A histidine on a helix, with a leucine on one side and a glutamate on the other, marks this site on the target, a LexA repressor DNA-binding domain-containing protein from Eubacteriales. The binder is an antibody Fv.

Target sequence: MSDGRLSKKELAVVTGIVGFLHENGFPPTVRELCGLLGYSSTSTVHRYLKRLSENGVISYEPTKPRTLVFHGFID

Starting design: VH: QVQLQESGGGLVQPRGSLKLSCAASGFTFSYFRMNWVRQAPGKGLEWVARIRSKFANYATYYADSVRDRFTISRDDSQSMLYLQMNNLKTEDTGIYYCVRLYFWGEESYWGQGTTLTVSS VL: DIQLTQSPSSLAVSAGEKVTMNCKSSQNLLDSILRLNFLAWYRQKPGQSPKLLIYWASFRASGVPDRFTGSGSGTDFTLTISSVQAEDLAVYYCKQDYGLPTFGGGTKLEIK

This is the structural model for those sequences.
Amino acid sequence: MSDGRLSKKELAVVTGIVGFLHENGFPPTVRELCGLLGYSSTSTVHRYLKRLSENGVISYEPTKPRTLVFHGFID
Amino acid sequence: QVQLQESGGGLVQPRGSLKLSCAASGFTFSYFRMNWVRQAPGKGLEWVARIRSKFANYATYYADSVRDRFTISRDDSQSMLYLQMNNLKTEDTGIYYCVRLYFWGEESYWGQGTTLTVSS
Amino acid sequence: DIQLTQSPSSLAVSAGEKVTMNCKSSQNLLDSILRLNFLAWYRQKPGQSPKLLIYWASFRASGVPDRFTGSGSGTDFTLTISSVQAEDLAVYYCKQDYGLPTFGGGTKLEIK
Repeated sequence: MSDGRLSKKELAVVTGIVGFLHENGFPPTVRELCGLLGYSSTSTVHRYLKRLSENGVISYEPTKPRTLVFHGFID
Repeated sequence: QVQLQESGGGLVQPRGSLKLSCAASGFTFSYFRMNWVRQAPGKGLEWVARIRSKFANYATYYADSVRDRFTISRDDSQSMLYLQMNNLKTEDTGIYYCVRLYFWGEESYWGQGTTLTVSS
Repeated sequence: DIQLTQSPSSLAVSAGEKVTMNCKSSQNLLDSILRLNFLAWYRQKPGQSPKLLIYWASFRASGVPDRFTGSGSGTDFTLTISSVQAEDLAVYYCKQDYGLPTFGGGTKLEIK
């Protein structure tokens, strides 16, 4: 499986989501993902999540916590 | 950016005790499970212990070789990881690494290691 | 415990040659929900801490040269170095983190 056309930042976001899901069995909140990624603002993480969602890599409900789903990488 | 620095290694007699420390910086320490990995002289890598994050209520896990002798712990307020080692054996000799194993980002992070020598 | 068996235990090649080394797991490392293999490759140069090369079986870590390629799935995994350089003198370890972590015994690469 290849990461395809994801930027380094987008891949870091995906690894945070995947790692959290594997360890805990539930998705992280955006705030938790901020902490995992080292960002001070959730707006940056929301921007990456939007891009990843548009590409079909993830899905989530922006106004509800813990709704992130990882779908895999697009070929 | 992410830094892990071990300390507390030394020379100890068999059946002795020693406590290792690891100072962490550059990430939100409380969010990450942490590990100790060791390497005996001229040998391969051996995972020793794990402590999970606050999200998993700090659950701990141990390799069979160290169970009941070693205790992993953490202090999230000071971003510190610890390994209390009791009833030490000569086979515990080696370099001990504080490790954030592959889980977050594109890279795992290892300290430089601290050396434990168990010898009479 | 999930056991990882690496082969060969050691090899020596000339600079510029292709190297292939293997890691076999006693259990399937593919997470069926995430569809990712929880298998990584590390390089440990003499006197240094290990450095991550490959994660999820085939993803290169940041800063790792293209000559390093990971492949395989499930129980059988391969690390390939397409054109070995002198700096690649090291011991290479596979590691699984599907369950509690375990490492393979290592493959020592020497450069003639």

The structures, and every verdict on whether a mutation helps, harms or leaves binding alone, come from computation rather than measurement. Numbering runs sequentially along each chain and follows no antibody scheme. Binder residues are marked heavy or light; all others belong to the target. The starting design is the first running best.

Problem: What is the effect of phenylalanine in place of light Leu34, in CDR-L1?

Solution: The modelled interaction gets stronger, and this mutant becomes the running best. Leucine rests against Leu21 and His22; the ring keeps both and also reaches Val18 and Phe70, probably filling this largely hydrophobic patch better. Elsewhere, heavy Arg33 gains a salt bridge to Glu23, light Leu36 gives up Val18 and Phe70, and light Asp31 loses its hydrogen bond to His22.

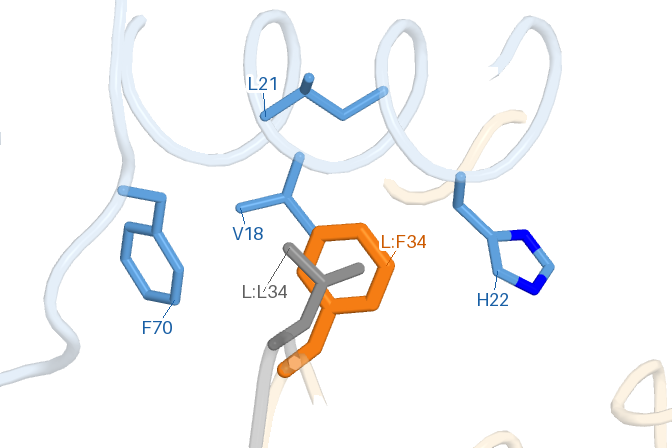
Phenylalanine (orange) in place of light Leu34 (gray), with the target's Val18, Leu21, His22 and Phe70 in blue. Here and below, any dashes link polar atoms that lie close in one sampled model; the description keeps to bonds found in a majority of the models.

Problem: What follows from lysine in place of heavy Phe55, in CDR-H2, with leucine in place of light Tyr55, in the framework?

Solution: A large predicted loss. The phenylalanine lies against Phe20 and Glu32, whereas lysine forms a salt bridge with Glu32 but sits near the similarly charged Arg66. Leucine retains little of the tyrosine's contact with Thr15, although light Trp56 picks up Val14. The loss of either ring could be responsible.

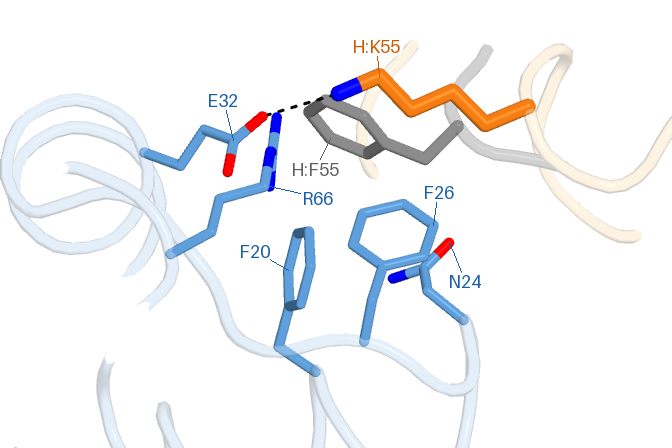
Lysine in place of heavy Phe55, with Phe20, Glu32 and Arg66.

Problem: How does the design fare with serine in place of heavy Tyr31, in CDR-H1, and lysine in place of heavy Ser53, in CDR-H2?

Solution: It is far less likely to bind, by the model. In the running best, the tyrosine covers Glu32, Gly35 and Leu36, while heavy Ser53 only grazes Asn24. The mutant cannot be placed reliably on the target, so its contacts are unknown.

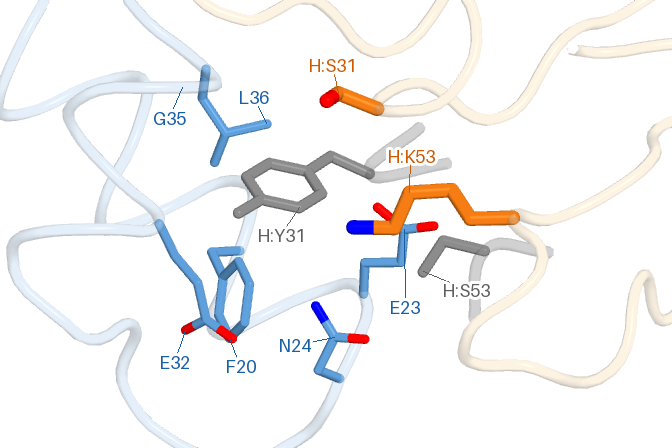
Serine in place of heavy Tyr31 and lysine in place of heavy Ser53, with Asn24, Glu32, Gly35 and Leu36.

Problem: What does lysine in place of heavy Tyr31 do on its own?

Solution: It makes a much poorer predicted binder. Lysine could in principle pair with Glu32, but no dependable bound arrangement emerges. This single mutation suggests that the flat ring lying over Glu32, Gly35 and Leu36 helps anchor the heavy chain.

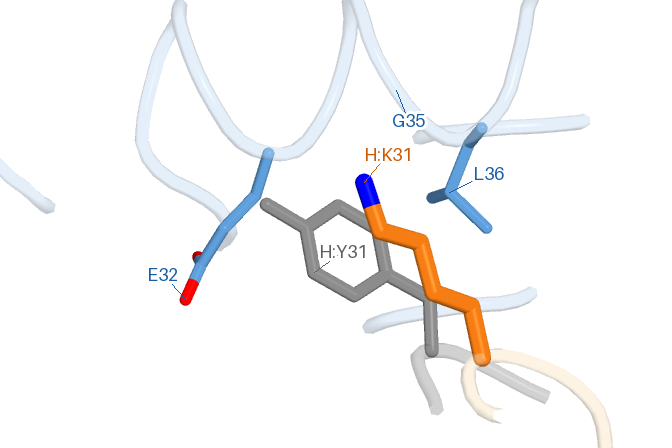
Lysine in place of heavy Tyr31, with Glu32, Gly35 and Leu36.

Problem: In CDR-H3, what comes of threonine in place of heavy Trp104 and phenylalanine in place of heavy Glu106?

Solution: Predicted binding is about the same, and the running best stands. Tryptophan only brushes Thr15 here, and threonine finds no lasting partner. Glutamate skims Lys8 and Ala12, while phenylalanine settles against Leu37. Both effects may be small, or they may cancel.

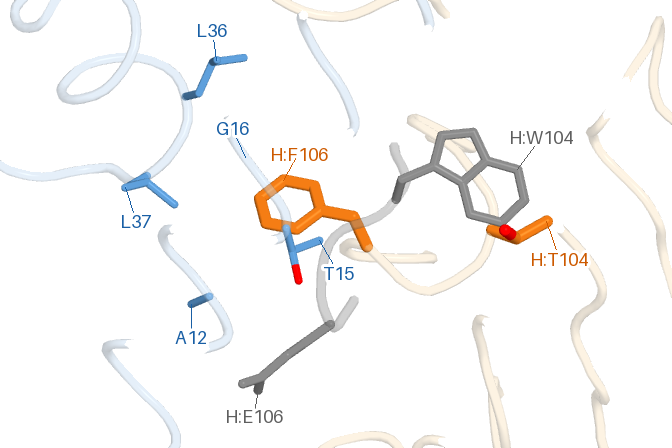
Threonine in place of heavy Trp104 and phenylalanine in place of heavy Glu106, with Ala12, Thr15 and Leu37, the old binder overlaid on the new pose.

Problem: What happens with aspartate in place of light Phe34?

Solution: The modelled interaction gets much weaker. Of the ring's partners, Val18, Leu21, His22 and Phe70, aspartate keeps only Phe70. A short, charged group is costly to bury against nonpolar side chains, and leucine, phenylalanine and aspartate together suggest that this position rewards hydrophobic coverage.

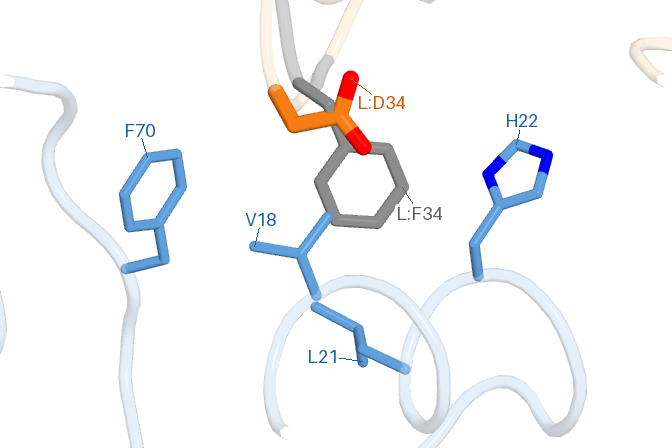
Aspartate in place of light Phe34, with Val18, Leu21, His22 and Phe70.

Problem: What results from valine in place of heavy Tyr31, with isoleucine in place of light Trp56, in CDR-L2?

Solution: The pair is predicted to destabilize the complex greatly. Valine holds Gly35 and Leu36 but misses Glu32. Tryptophan spans Thr15, Val18 and Phe73, whereas isoleucine scarcely reaches Thr15. Light Phe59 also loses Phe73, though heavy Phe103 gains His22. Smaller branched side chains apparently cover too little surface, but the blame cannot be divided.

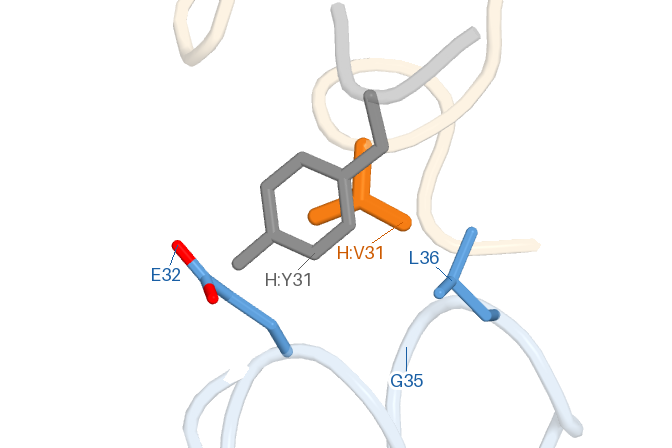
Valine in place of heavy Tyr31, with Glu32, Gly35 and Leu36.

Problem: What about asparagine in place of heavy Phe32, in CDR-H1, and serine in place of heavy Arg52, in CDR-H2?

Solution: This is a predicted gain, and both mutations enter the running best. Asparagine keeps little of the ring's contact with Leu36. Serine gives up the arginine's salt bridge and packing with Glu23, and the hydrogen bond to its backbone. Meanwhile, light Leu36 gains Phe70 and light Trp56 gains Val14. The local contacts do not explain the result; perhaps the light chain seats better.

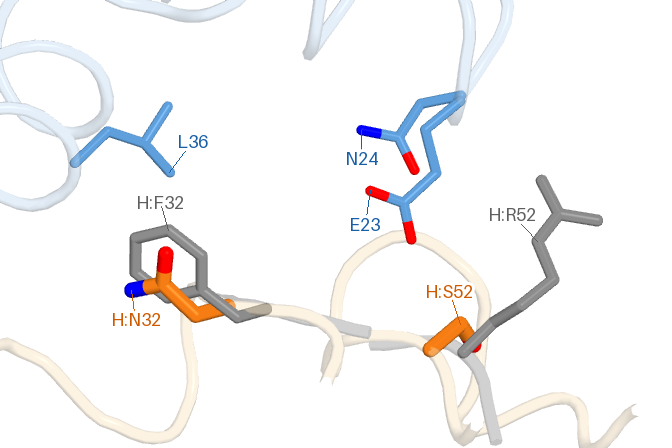
Serine in place of heavy Arg52 and asparagine in place of heavy Phe32, with Glu23, Asn24 and Leu36.

Problem: In CDR-L1, what is the effect of glutamate in place of light Asp31 and arginine in place of light Phe38?

Solution: The mutant is a far poorer predicted binder. Glutamate presses on His22, which aspartate hardly meets, and arginine keeps the ring's contact with His22 while adding a hydrogen bond. Light Tyr55 gains a hydrogen bond to Thr15, but light Leu36 loses Phe70 and Phe73, and light Trp56 loses Val14. The polar gains seem not to repay the lost hydrophobic packing.

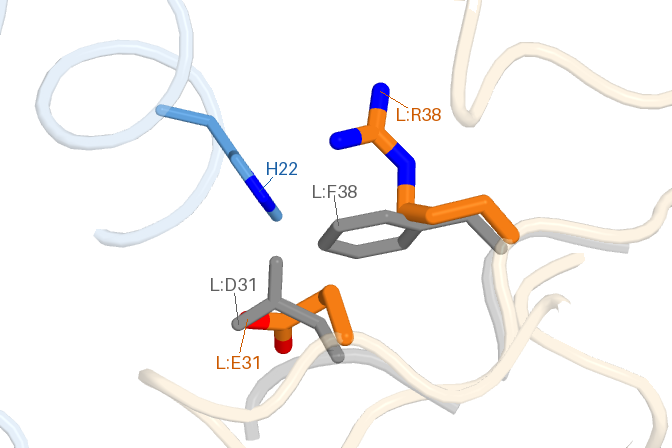
Arginine in place of light Phe38 and glutamate in place of light Asp31, with His22.

Problem: How does asparagine in place of heavy Trp104 compare?

Solution: The modelled interaction holds level, and the mutation is not kept. In the present running best, tryptophan lies against Thr15 and Gly19. Asparagine instead hydrogen-bonds to Thr15 through its own backbone, and heavy Phe103 gains Leu36. This large ring appears dispensable.

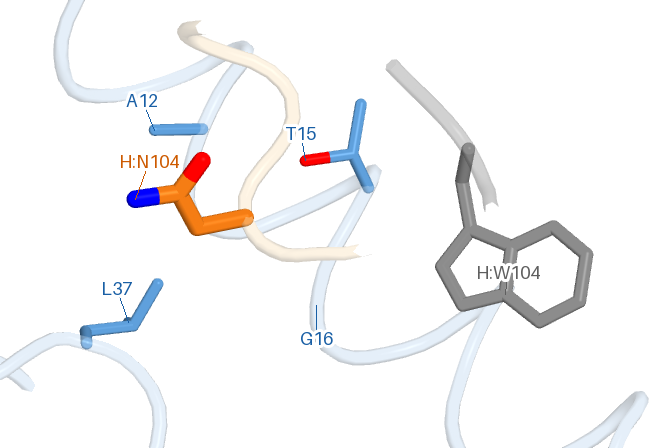
Asparagine in place of heavy Trp104, with Ala12, Thr15, Gly16 and Leu37, the old binder overlaid on the new pose.

Problem: What follows from proline in place of heavy Arg33, in CDR-H1, with leucine in place of heavy Trp104?

Solution: The pair is predicted to stabilize the complex and joins the running best. Proline, like arginine, rests against Glu23. Leucine exchanges the tryptophan's contacts with Thr15 and Gly19 for the target's Leu36, and light Arg35 gains a hydrogen bond to the backbone of His71. Packing between leucines or a stiffer CDR-H1 could help, but neither mutation is tested alone.

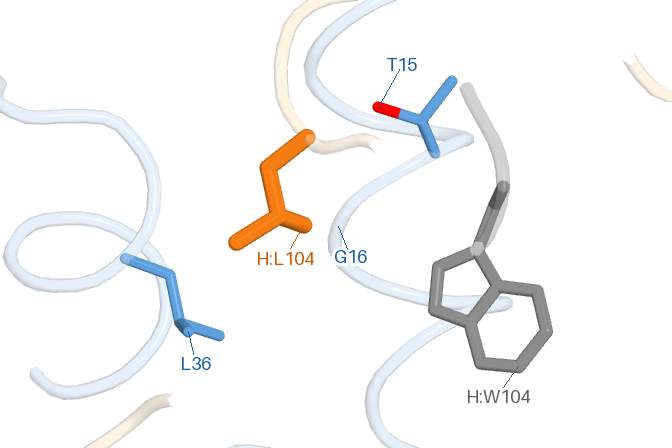
Leucine in place of heavy Trp104, with Thr15, Gly16 and Leu36, the old binder overlaid on the new pose.

Problem: What does asparagine in place of heavy Gly105, in CDR-H3, do?

Solution: It brings neither a predicted gain nor a loss, so glycine stays. Both residues hydrogen-bond to Thr15 through their backbone, an interaction that uses no side-chain atoms from the binder.

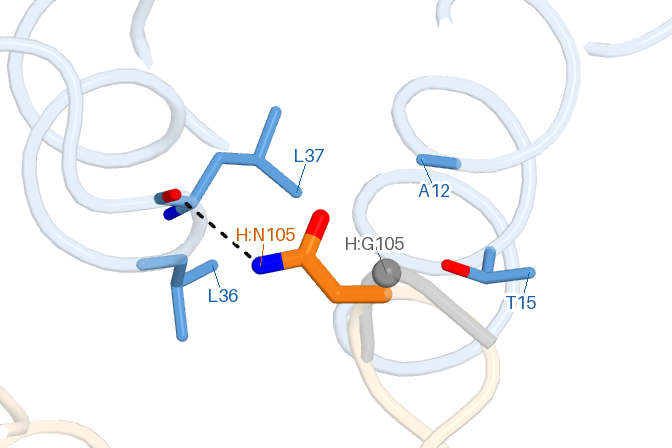
Asparagine in place of heavy Gly105, with Ala12, Thr15, Leu36 and Leu37.

Problem: In the same loop, what comes of glutamate in place of heavy Phe103?

Solution: The mutant is about as likely to bind, by the model, and is set aside. Phenylalanine now makes only glancing contact with Thr15, as does glutamate, so there is probably little packing to lose.

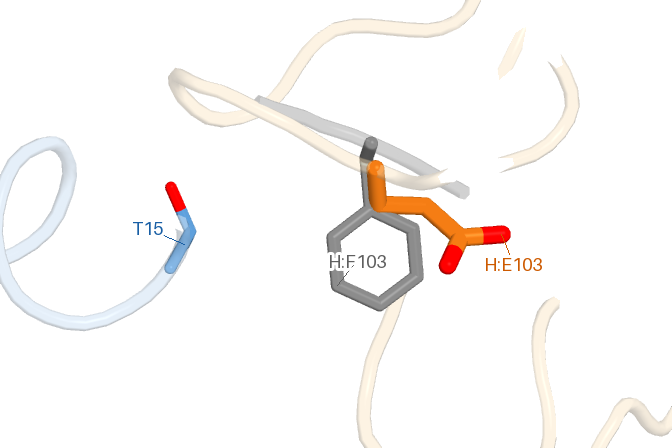
Glutamate in place of heavy Phe103, with Thr15.

Problem: What happens with tyrosine in place of light Ser62, in CDR-L2?

Solution: Predicted binding is essentially unchanged, and serine remains. Tyrosine leans on Lys8, which serine hardly reaches. Contact with a flexible lysine at the edge of the site may be worth little.

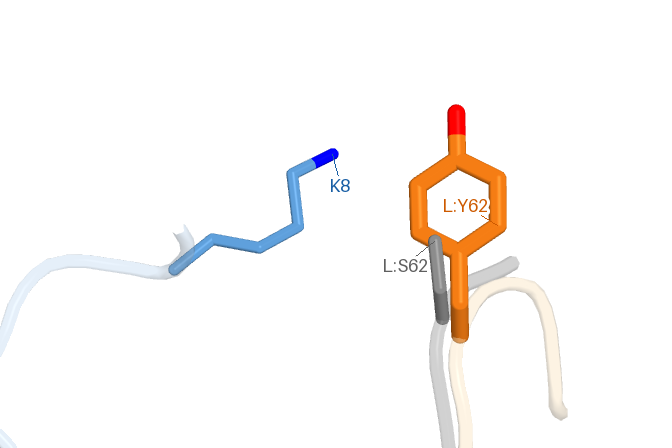
Tyrosine in place of light Ser62, with Lys8.

Problem: What if glutamate in place of heavy Phe103 is combined with asparagine in place of heavy Gly105?

Solution: The modelled interaction stays much the same, and neither is adopted. Glutamate grazes Thr15 as the ring does. Asparagine preserves the backbone hydrogen bond to Thr15 and adds one to the backbone of Leu37, which may merely replace a bond to water.

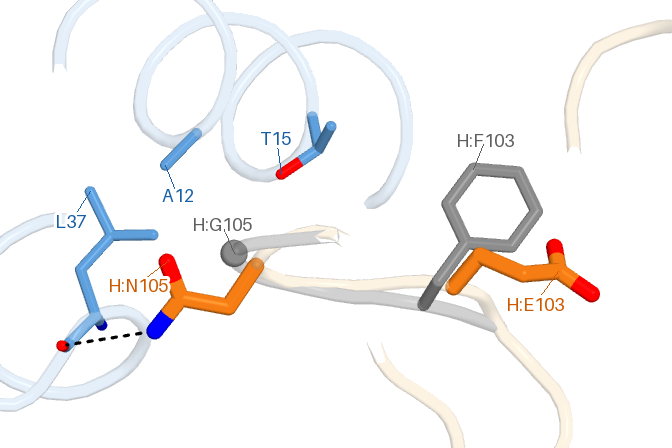
Asparagine in place of heavy Gly105 and glutamate in place of heavy Phe103, with Ala12, Thr15 and Leu37.

Problem: How does the design fare with serine in place of heavy Gly105 and histidine in place of light Tyr55?

Solution: It is a poorer predicted binder. Serine loses the glycine's backbone hydrogen bond to Thr15, while histidine keeps the tyrosine's Thr15 contact and adds Leu11. Light Trp56 gains a hydrogen bond to Thr15 but leaves Val14 and Phe73. New contacts from heavy Phe103 to Gly19 and from the light Tyr98 backbone to His22 apparently fail to compensate. Either mutation could be the cause.

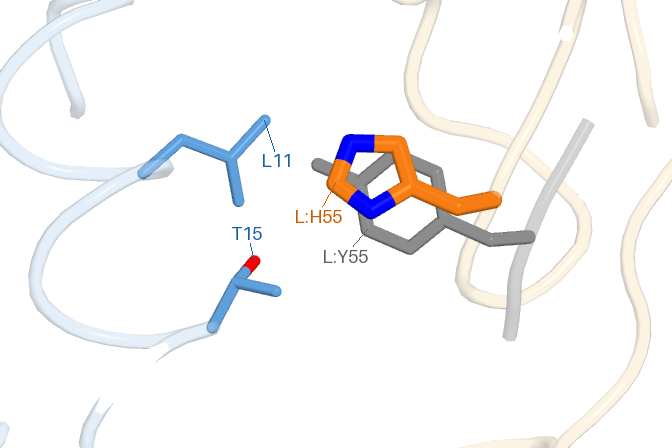
Histidine in place of light Tyr55, with Leu11 and Thr15.

Problem: What results from tyrosine in place of light Leu36, in CDR-L1, and glutamine in place of light Tyr98, in CDR-L3?

Solution: The modelled interaction gets weaker. Leucine nestles among Val18, Phe70 and Phe73, whereas tyrosine meets only Phe70. Light Trp56 and light Phe59 both lose Phe73, though heavy Phe103 gains His22. Light position 98 hardly meets His22 either way, so a poor fit of the new ring is the likelier, though unproven, cause.

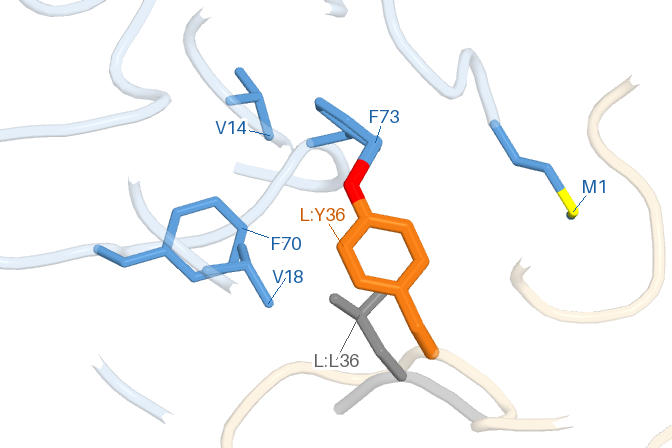
Tyrosine in place of light Leu36, with Val18, Phe70 and Phe73.

Problem: What about isoleucine in place of light Phe59, in CDR-L2, with leucine in place of light Tyr98?

Solution: The predicted effect is neutral, and the running best stands. Isoleucine loses the ring's contact with Met1 but keeps Asp3, Leu11 and Phe73, so a nonaromatic hydrophobic residue seems to suffice. Leucine, like the tyrosine, only brushes His22.

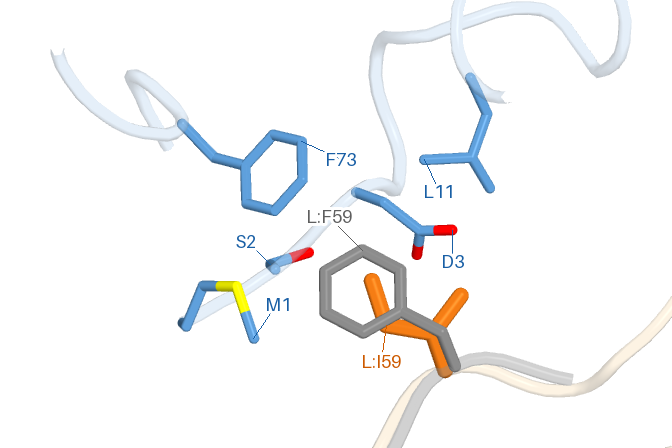
Isoleucine in place of light Phe59, with Met1, Asp3, Leu11 and Phe73.

The best design overall is a far better predicted binder than the start, with a confidently modelled interface. It carries phenylalanine in place of light Leu34, asparagine in place of heavy Phe32, proline in place of heavy Arg33, serine in place of heavy Arg52 and leucine in place of heavy Trp104.

Final design: VH: QVQLQESGGGLVQPRGSLKLSCAASGFTFSYNPMNWVRQAPGKGLEWVARISSKFANYATYYADSVRDRFTISRDDSQSMLYLQMNNLKTEDTGIYYCVRLYFLGEESYWGQGTTLTVSS VL: DIQLTQSPSSLAVSAGEKVTMNCKSSQNLLDSIFRLNFLAWYRQKPGQSPKLLIYWASFRASGVPDRFTGSGSGTDFTLTISSVQAEDLAVYYCKQDYGLPTFGGGTKLEIK

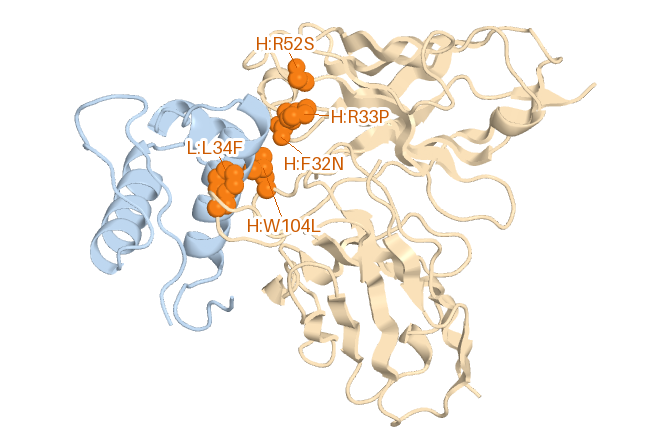
The whole final complex, with the target pale blue, the binder pale orange and the side chains that differ from the start as orange spheres.

The predictions favor a binder that covers the target's hydrophobic patch of Val14, Val18, Leu21, Phe70 and Phe73, along with neighbouring His22. The clearest evidence is for phenylalanine at light 34 on this patch and for tyrosine at heavy 31 over Glu32, Gly35 and Leu36. Paired mutations suggest, less firmly, keeping leucine at light 36 and the aromatic residues light Phe38, light Tyr55, light Trp56 and heavy Phe55. They also support a hydrophobic side chain at light 59 and the backbone hydrogen bond from heavy 105 to Thr15.

Heavy 103, heavy 104 and light 62 tolerate quite different side chains in the backgrounds tested, and salt bridges to Glu23 appear unnecessary. The predictions disfavor short or charged replacements for the anchoring rings, and new polar contacts that come at the expense of hydrophobic packing.